# Binding a mixed surface on a DUF3368 protein

A protein surface that mixes hydrocarbon, exposed backbone and charge poses a problem of matching: a partner must cover the nonpolar parts without depriving the polar groups of hydrogen bonds. The target here, a bacterial DUF3368 domain-containing protein, presents such a surface to a 70-residue minibinder. All structures are model-generated, and their effects on binding are predicted rather than measured.

Target sequence: MALLDASLDTSFWNIAAQIGIAPYLFSFFRVYYCRAVEQEIVTTDPDETSLIYPQAMLFMVLKEDGRLYPAEPEEPLHIFGTGEAHAIALARERSWILLINDVRPLEFARSLGIECVAVPDFCILLYSQGKITYSAVRGYLRRLTMTTSPKLIQQAEQIVEEIASKRGEWK

Starting binder: MKRPITPLLRRALRRIVENVKRGLITDEQINVFMIHLKFLMYPKDFQKFVKDFEKKTGIDLSGFPFYRPP

Computed backbone of the complex, before any changes:
Amino acid sequence: MALLDASLDTSFWNIAAQIGIAPYLFSFFRVYYCRAVEQEIVTTDPDETSLIYPQAMLFMVLKEDGRLYPAEPEEPLHIFGTGEAHAIALARERSWILLINDVRPLEFARSLGIECVAVPDFCILLYSQGKITYSAVRGYLRRLTMTTSPKLIQQAEQIVEEIASKRGEWK
Amino acid sequence: MKRPITPLLRRALRRIVENVKRGLITDEQINVFMIHLKFLMYPKDFQKFVKDFEKKTGIDLSGFPFYRPP
Repeated sequence: MALLDASLDTSFWNIAAQIGIAPYLFSFFRVYYCRAVEQEIVTTDPDETSLIYPQAMLFMVLKEDGRLYPAEPEEPLHIFGTGEAHAIALARERSWILLINDVRPLEFARSLGIECVAVPDFCILLYSQGKITYSAVRGYLRRLTMTTSPKLIQQAEQIVEEIASKRGEWK
Repeated sequence: MKRPITPLLRRALRRIVENVKRGLITDEQINVFMIHLKFLMYPKDFQKFVKDFEKKTGIDLSGFPFYRPP
């Protein structure tokens, strides 16, 4: 089973890690990151304050393990935040999937022909592939309301319900 | 993809306990930390850490969601 190459944006990592589904990425993707993205995920300071955040801890340990792959774009874009610009450029140049959760940069990346996966899309994938239950995927989508565009969540909810209906897993 | 406790992981385990004792980490964050540690650690090491965490913090983890399959 071949893993798909993916460029990681900070917005995806932080949210997927904060709700606890980031580990599932490694069943589907080879995950690449730019230095700009790493710096946004891991705040360096003398007392290791980043370790109070689950997303920073997971990132640092997986980087030490060689499970996250560094890569840089040849020509970064000059739109949006630095991490997003580098991640989009990398995905475009390498024809990789882009893991990103902010709707405006996601729509821009799609306009460039980039295949994008937001956290709600990843929740659909997990449910459809039997990695999590119907009850779990609904719970995850509900937990995204504070951080994720309602548009992305509502679209994912519709797809989850369609899948559940076909499988007889309502309620 | 399970791994032994490296110096970085050992520091993370220590800091999680310290930060919980300081009131810096919510129950929801504790659960997510445990999900991540369960993913990273050999089962015996994880179980040992869970018991050590309960002893040092006084928090009962038996009802936390990370024990259940998603």

Each trial makes substitutions in the working design, the best binder so far, and is compared with it.

## The nonpolar patch and its rim

Trial 1 is p.Ile35Val + p.Leu40Phe, in the binder's second helix. Ile35 rests on the target's Gly20, and Leu40 on the target's Leu58, Val61 and Leu62. The pair comes out far behind in the prediction and is dropped. No reliable binding pose emerges. A shorter side chain may leave a gap, or a rigid ring may crowd the patch, but the effects cannot be separated.

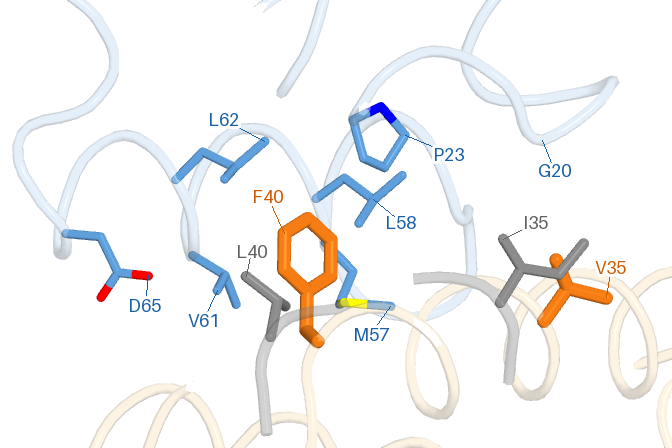
Substitutions p.Ile35Val + p.Leu40Phe near target Gly20, Leu58, Val61 and Leu62, with old side chains gray, new ones orange and target residues blue. The close-ups each come from a single predicted structure, whose polar contacts are dashed; the discussion ignores those that don't recur across predictions.

Trial 2, p.Asn19Leu, replaces an amide in the first helix that only grazes the target's Leu51 and Ile52. Predicted affinity is much lower, so Asn19 stays. The model cannot place this binder with confidence, and such faint original contacts do not explain the loss.

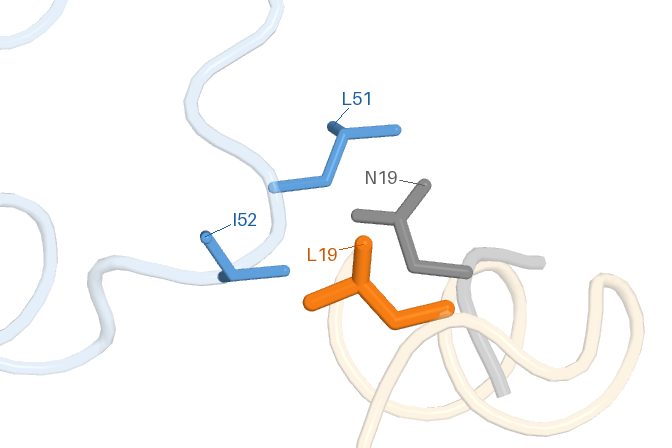
Substitution p.Asn19Leu beside target Leu51 and Ile52.

Trial 3 combines p.His36Trp + p.Pro70Lys. His36 hydrogen-bonds to the backbone of target Ala17 and nestles among Ala17, Pro23, Pro54 and Leu58, while the terminal Pro70 touches target Ile132. The variant is predicted to bind far more weakly and is discarded. It has no dependable pose. Tryptophan may be too large for the histidine's niche, although the lysine could also contribute.

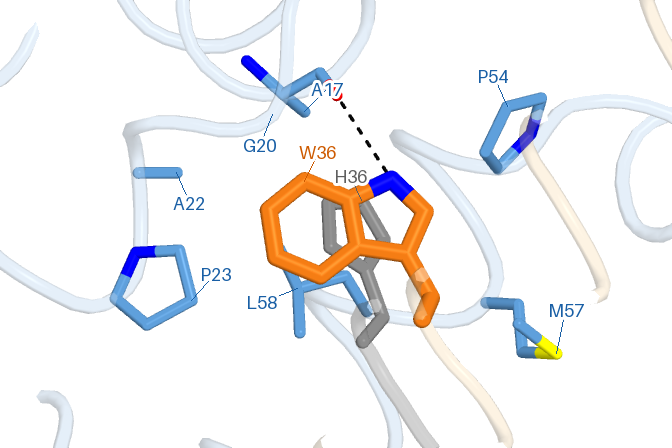
Substitution p.His36Trp among target Ala17, Pro23, Pro54 and Leu58.

In trial 4, p.Val32Ala + p.Leu40Phe, the valine being replaced lies against target Gln18 and Pro54, and the leucine against the Leu58, Val61 and Leu62 patch. The combination is computed to be strongly unfavorable and is set aside. Again the pose is uncertain. Phe40 is shared with trial 1, which makes it a suspect, though it is never tested alone.

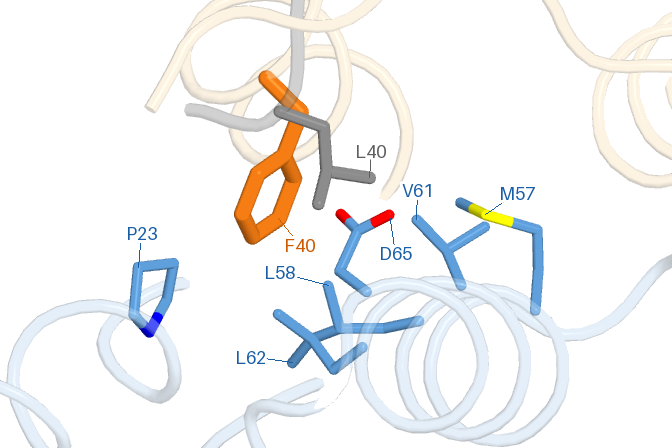
Substitution p.Leu40Phe facing target Leu58, Val61 and Leu62.

Trial 5 makes p.Arg11Ser + p.Phe33Trp. Arg11 brushes the target's Glu48, and Phe33 covers its Tyr53, Pro54 and Met57. The pair is predicted to diminish binding sharply and is not kept. Ser11 has no stable contact, while Trp33 retains the old partners and hydrogen-bonds to the backbone of target Ile52. Elsewhere, binder Leu37 loses target Met57 and binder Leu40 loses target Leu62, suggesting that the larger ring displaces the helix.

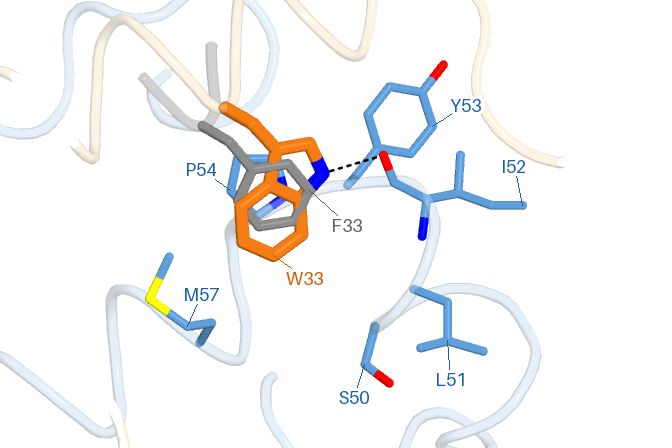
Substitution p.Phe33Trp with target Ile52, Tyr53, Pro54 and Met57.

Trial 6, p.Glu28Lys + p.Leu40Ile, reverses a charge in marginal contact with target Arg143 and reshapes the leucine on the nonpolar patch. It comes out far behind in the prediction, leaving the working design unchanged. Lys28 finds no lasting partner, and Ile40 only skims target Leu58 and Val61. Repulsion from the arginine could matter, as could isoleucine's branching close to the backbone, which alters its reach.

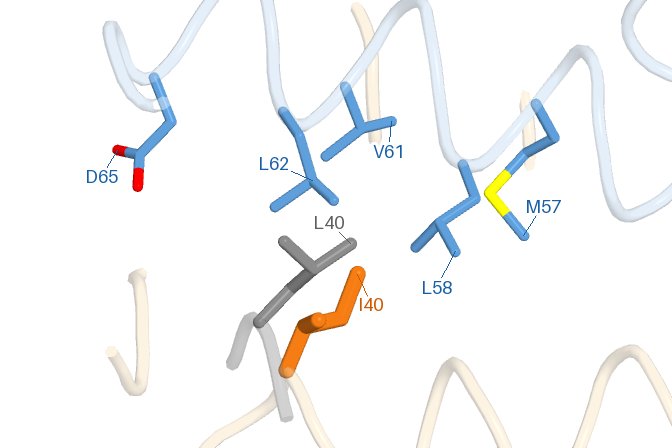
Substitution p.Leu40Ile near target Leu58, Val61 and Leu62.

Trial 7 is p.Leu8Val + p.Leu37Ala. Leu8 meets the target's Met60, Val61 and Glu64, and Leu37 meets its Met57. Predicted affinity is lower, and both leucines remain. Val8 keeps the same partners, but Ala37 scarcely reaches Met57, and binder His36 loses its hydrogen bond to target Ala17. Removing bulk may loosen the seating of the second helix.

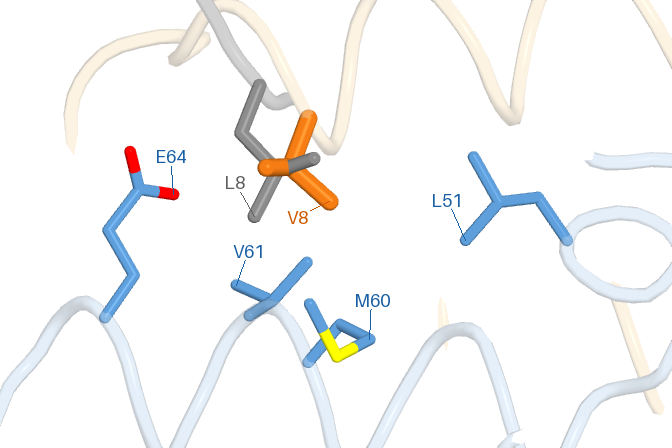
Substitution p.Leu8Val beside target Met60, Val61 and Glu64.

## The second helix and the target's backbone

Trial 8, p.Phe33His, changes only the ring lying over target Tyr53, Pro54 and Met57. The variant is predicted to bind more tightly and becomes the working design. His33 preserves that packing, adds contact with target Ile52 and hydrogen-bonds to its backbone. Since Trp33 makes such a bond too, the likely advantage is supplying it from a compact ring.

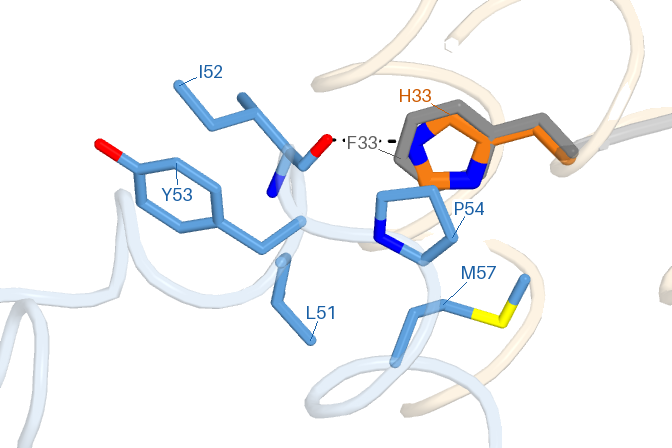
Substitution p.Phe33His with target Ile52, Tyr53, Pro54 and Met57.

Trial 9, p.His33Tyr + p.Leu37Gly, replaces that histidine, with its bond to target Ile52, and the leucine on target Met57. The pair is computed to be highly unfavorable, so His33 and Leu37 stay. Tyr33 hydrogen-bonds to the backbone of target Ile52 and Tyr53, but neither new residue holds Met57. Lost packing may outweigh the polar contacts, and glycine also tends to destabilize helices.

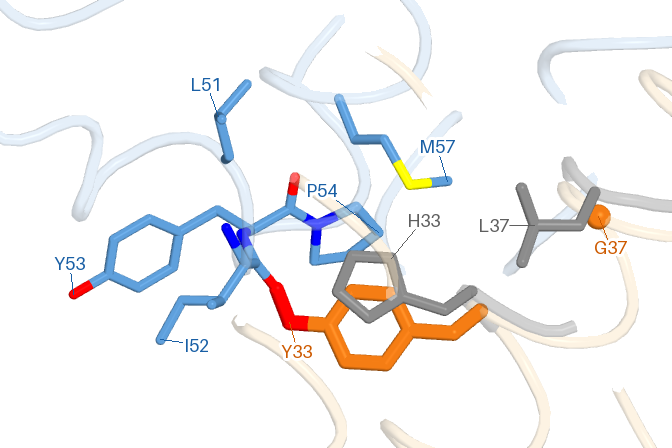
Substitutions p.His33Tyr + p.Leu37Gly near target Ile52, Tyr53 and Met57.

Trial 10 introduces p.Gln29Met + p.His36Ile. Gln29 leans on target Pro54, and His36 here hydrogen-bonds to the backbone of target Ala17 and Pro54. Predicted affinity is far lower, and neither substitution is retained. Met29 spreads over target Ile52, Tyr53 and Pro54, while Ile36 touches Pro54, Met57 and Leu58 but leaves Ala17 and Pro23. Its side chain cannot hydrogen-bond, a plausible cost that extra nonpolar contact does not repay.

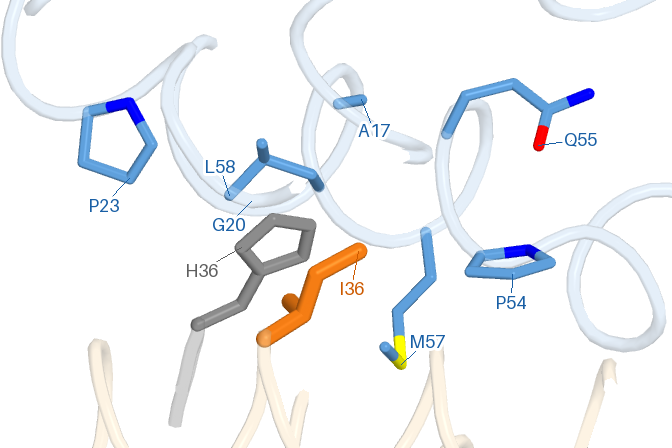
Substitution p.His36Ile among target Ala17, Pro23, Pro54, Met57 and Leu58.

Trial 11 is p.Leu24Lys + p.Val32Thr. Leu24, in a binder loop, has no persistent target contact, and Val32 sits against target Gln18 and Pro54. The pair is predicted to boost binding, and both are carried forward. Lys24 likewise has no steady partner in this model, while Thr32 keeps valine's packing and hydrogen-bonds to the Gln18 backbone. A hydroxyl on a nearly identical shape is an appealing explanation, although the lysine may share the credit.

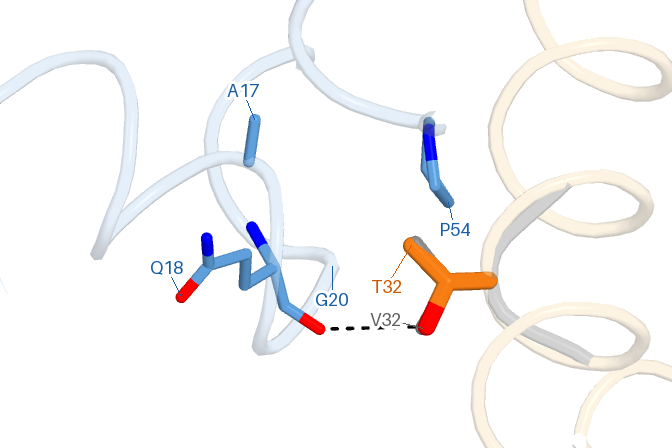
Substitution p.Val32Thr beside target Gln18 and Pro54.

## The charged margins and the central face

Trial 12, p.Glu28Asp, shortens an acid that by now forms a salt bridge with target Arg143. Predicted affinity is essentially unchanged, and Glu28 is retained. Asp28 makes the same bridge, so charge appears to matter more than length here.

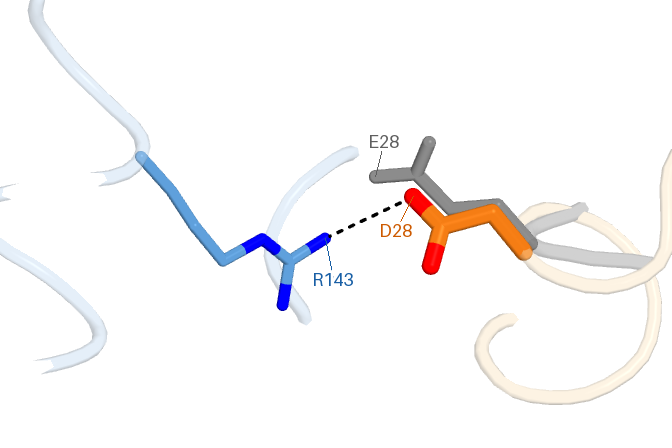
Substitution p.Glu28Asp opposite target Arg143.

Trial 13, p.Arg3Tyr, alters the binder's N-terminal loop, where Arg3 lies along target Val61 and forms salt bridges with Glu64 and Asp65. The variant comes out behind in the prediction and is dropped. Tyr3 touches only Asp65, and its neutral ring probably cannot replace the electrostatic attraction.

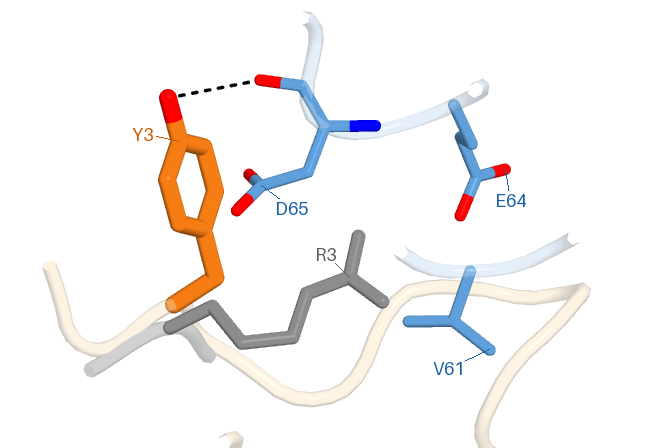
Substitution p.Arg3Tyr near target Val61, Glu64 and Asp65.

Trial 14, p.Ala12Glu, lengthens a first-helix residue that touches target Leu51. The prediction shows no clear difference, so the working design stands. Glu12 reaches target Ile52 and Met57, and binder Arg15 and Asn19 gain hydrogen bonds to the target's backbone. However, binder Leu8 loses target Met60 and Val61, and binder Arg11 loses a salt bridge to target Glu48. The gains and losses may cancel.

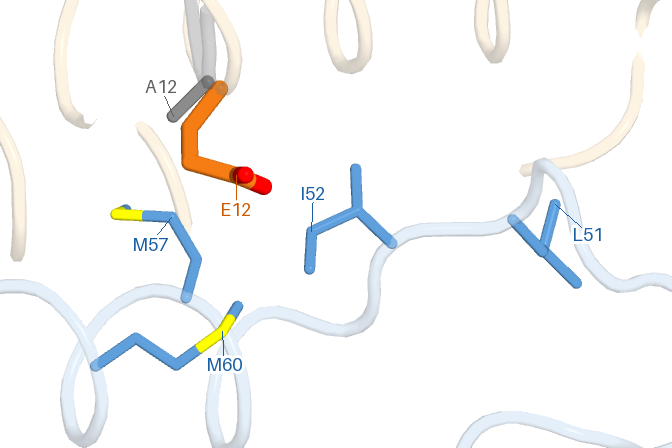
Substitution p.Ala12Glu with target Leu51, Ile52 and Met57.

Trial 15, p.Ala12Phe + p.Phe39Trp, enlarges the same alanine beside target Leu51, together with a ring resting on target Pro23 and Phe26. This variant comes out ahead in the prediction and becomes the working design. Phe12 spans target Ile52, Met57, Met60 and Val61, taking over the last two from binder Leu8. Trp39 keeps the old partners and extends to target Leu58, Leu62 and Arg67. Both probably bury additional nonpolar surface, but their separate contributions are unknown.

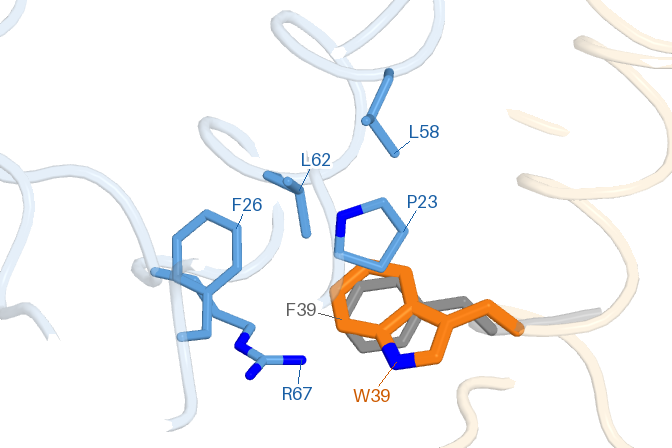
Substitution p.Phe39Trp against target Pro23, Phe26, Leu58, Leu62 and Arg67.

Trial 16, p.Arg3Trp, returns to the arginine paired with target Glu64 and Asp65. The substitution is predicted to diminish binding greatly, and Arg3 stays. Trp3 touches target Val61, Glu64 and Asp65 and hydrogen-bonds to Asp65, yet the salt bridges vanish, as does binder Thr6's hydrogen bond to Glu64. As with tyrosine, aromatic contact seems a poor exchange for positive charge.

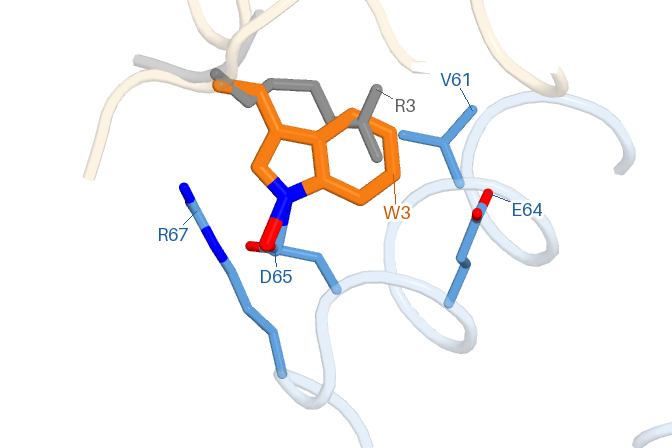
Substitution p.Arg3Trp near target Val61, Glu64 and Asp65.

Trial 17, p.His36Asp, replaces the ring that hydrogen-bonds to target Ala17 and packs among Pro23, Pro54 and Leu58. The variant is predicted to bind more weakly and is not adopted. Asp36 retains only Leu58, and binder Ile35 loses target Gly20. A short carboxylate probably underfills this niche, and it cannot donate a hydrogen bond to a backbone carbonyl.

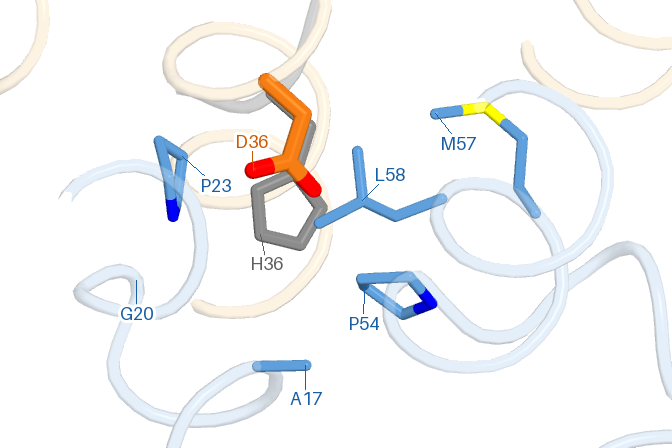
Substitution p.His36Asp among target Ala17, Pro23, Pro54 and Leu58.

## The assembled interface

The best design overall comes from trial 15 and carries p.Ala12Phe + p.Leu24Lys + p.Val32Thr + p.Phe33His + p.Phe39Trp. Its predicted affinity is much higher than that of the starting binder, and its interface is modelled with confidence. In this complex, binder Lys24 forms a salt bridge with target Glu48, and binder Arg15, Asn19 and Arg22 hydrogen-bond to the target loop at Ser50 and Ile52.

Final binder: MKRPITPLLRRFLRRIVENVKRGKITDEQINTHMIHLKWLMYPKDFQKFVKDFEKKTGIDLSGFPFYRPP

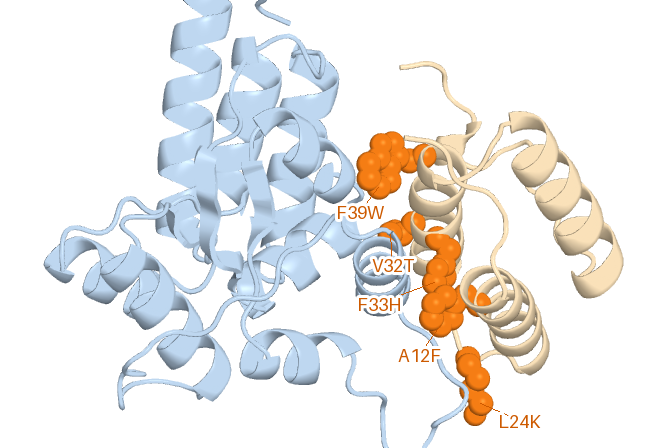
The final complex, with the target pale blue, the binder pale orange and side chains that differ from the start shown as orange spheres.

## What this target wants

The predictions favor broad nonpolar coverage of the target's helical face: large aromatics at binder positions 12 and 39, with leucines at 37 and 40. They favor compact polar side chains where the target's backbone is accessible, with binder Thr32 at target Gln18, His33 at Ile52 and His36 at Ala17. At the margins they favor complementary charges, namely binder Arg3 against target Glu64 and Asp65, and either acid at binder position 28 against target Arg143.

Among single substitutions, the predictions argue against aromatics at binder position 3, leucine at 19 and aspartate at 36. On the weaker evidence of paired substitutions, they also discourage larger rings at 33, tryptophan or isoleucine at 36, truncation at 37, phenylalanine or isoleucine at 40, and a positive charge at 28. A new hydrogen bond appears most useful when the surrounding packing and charge pairs survive its introduction.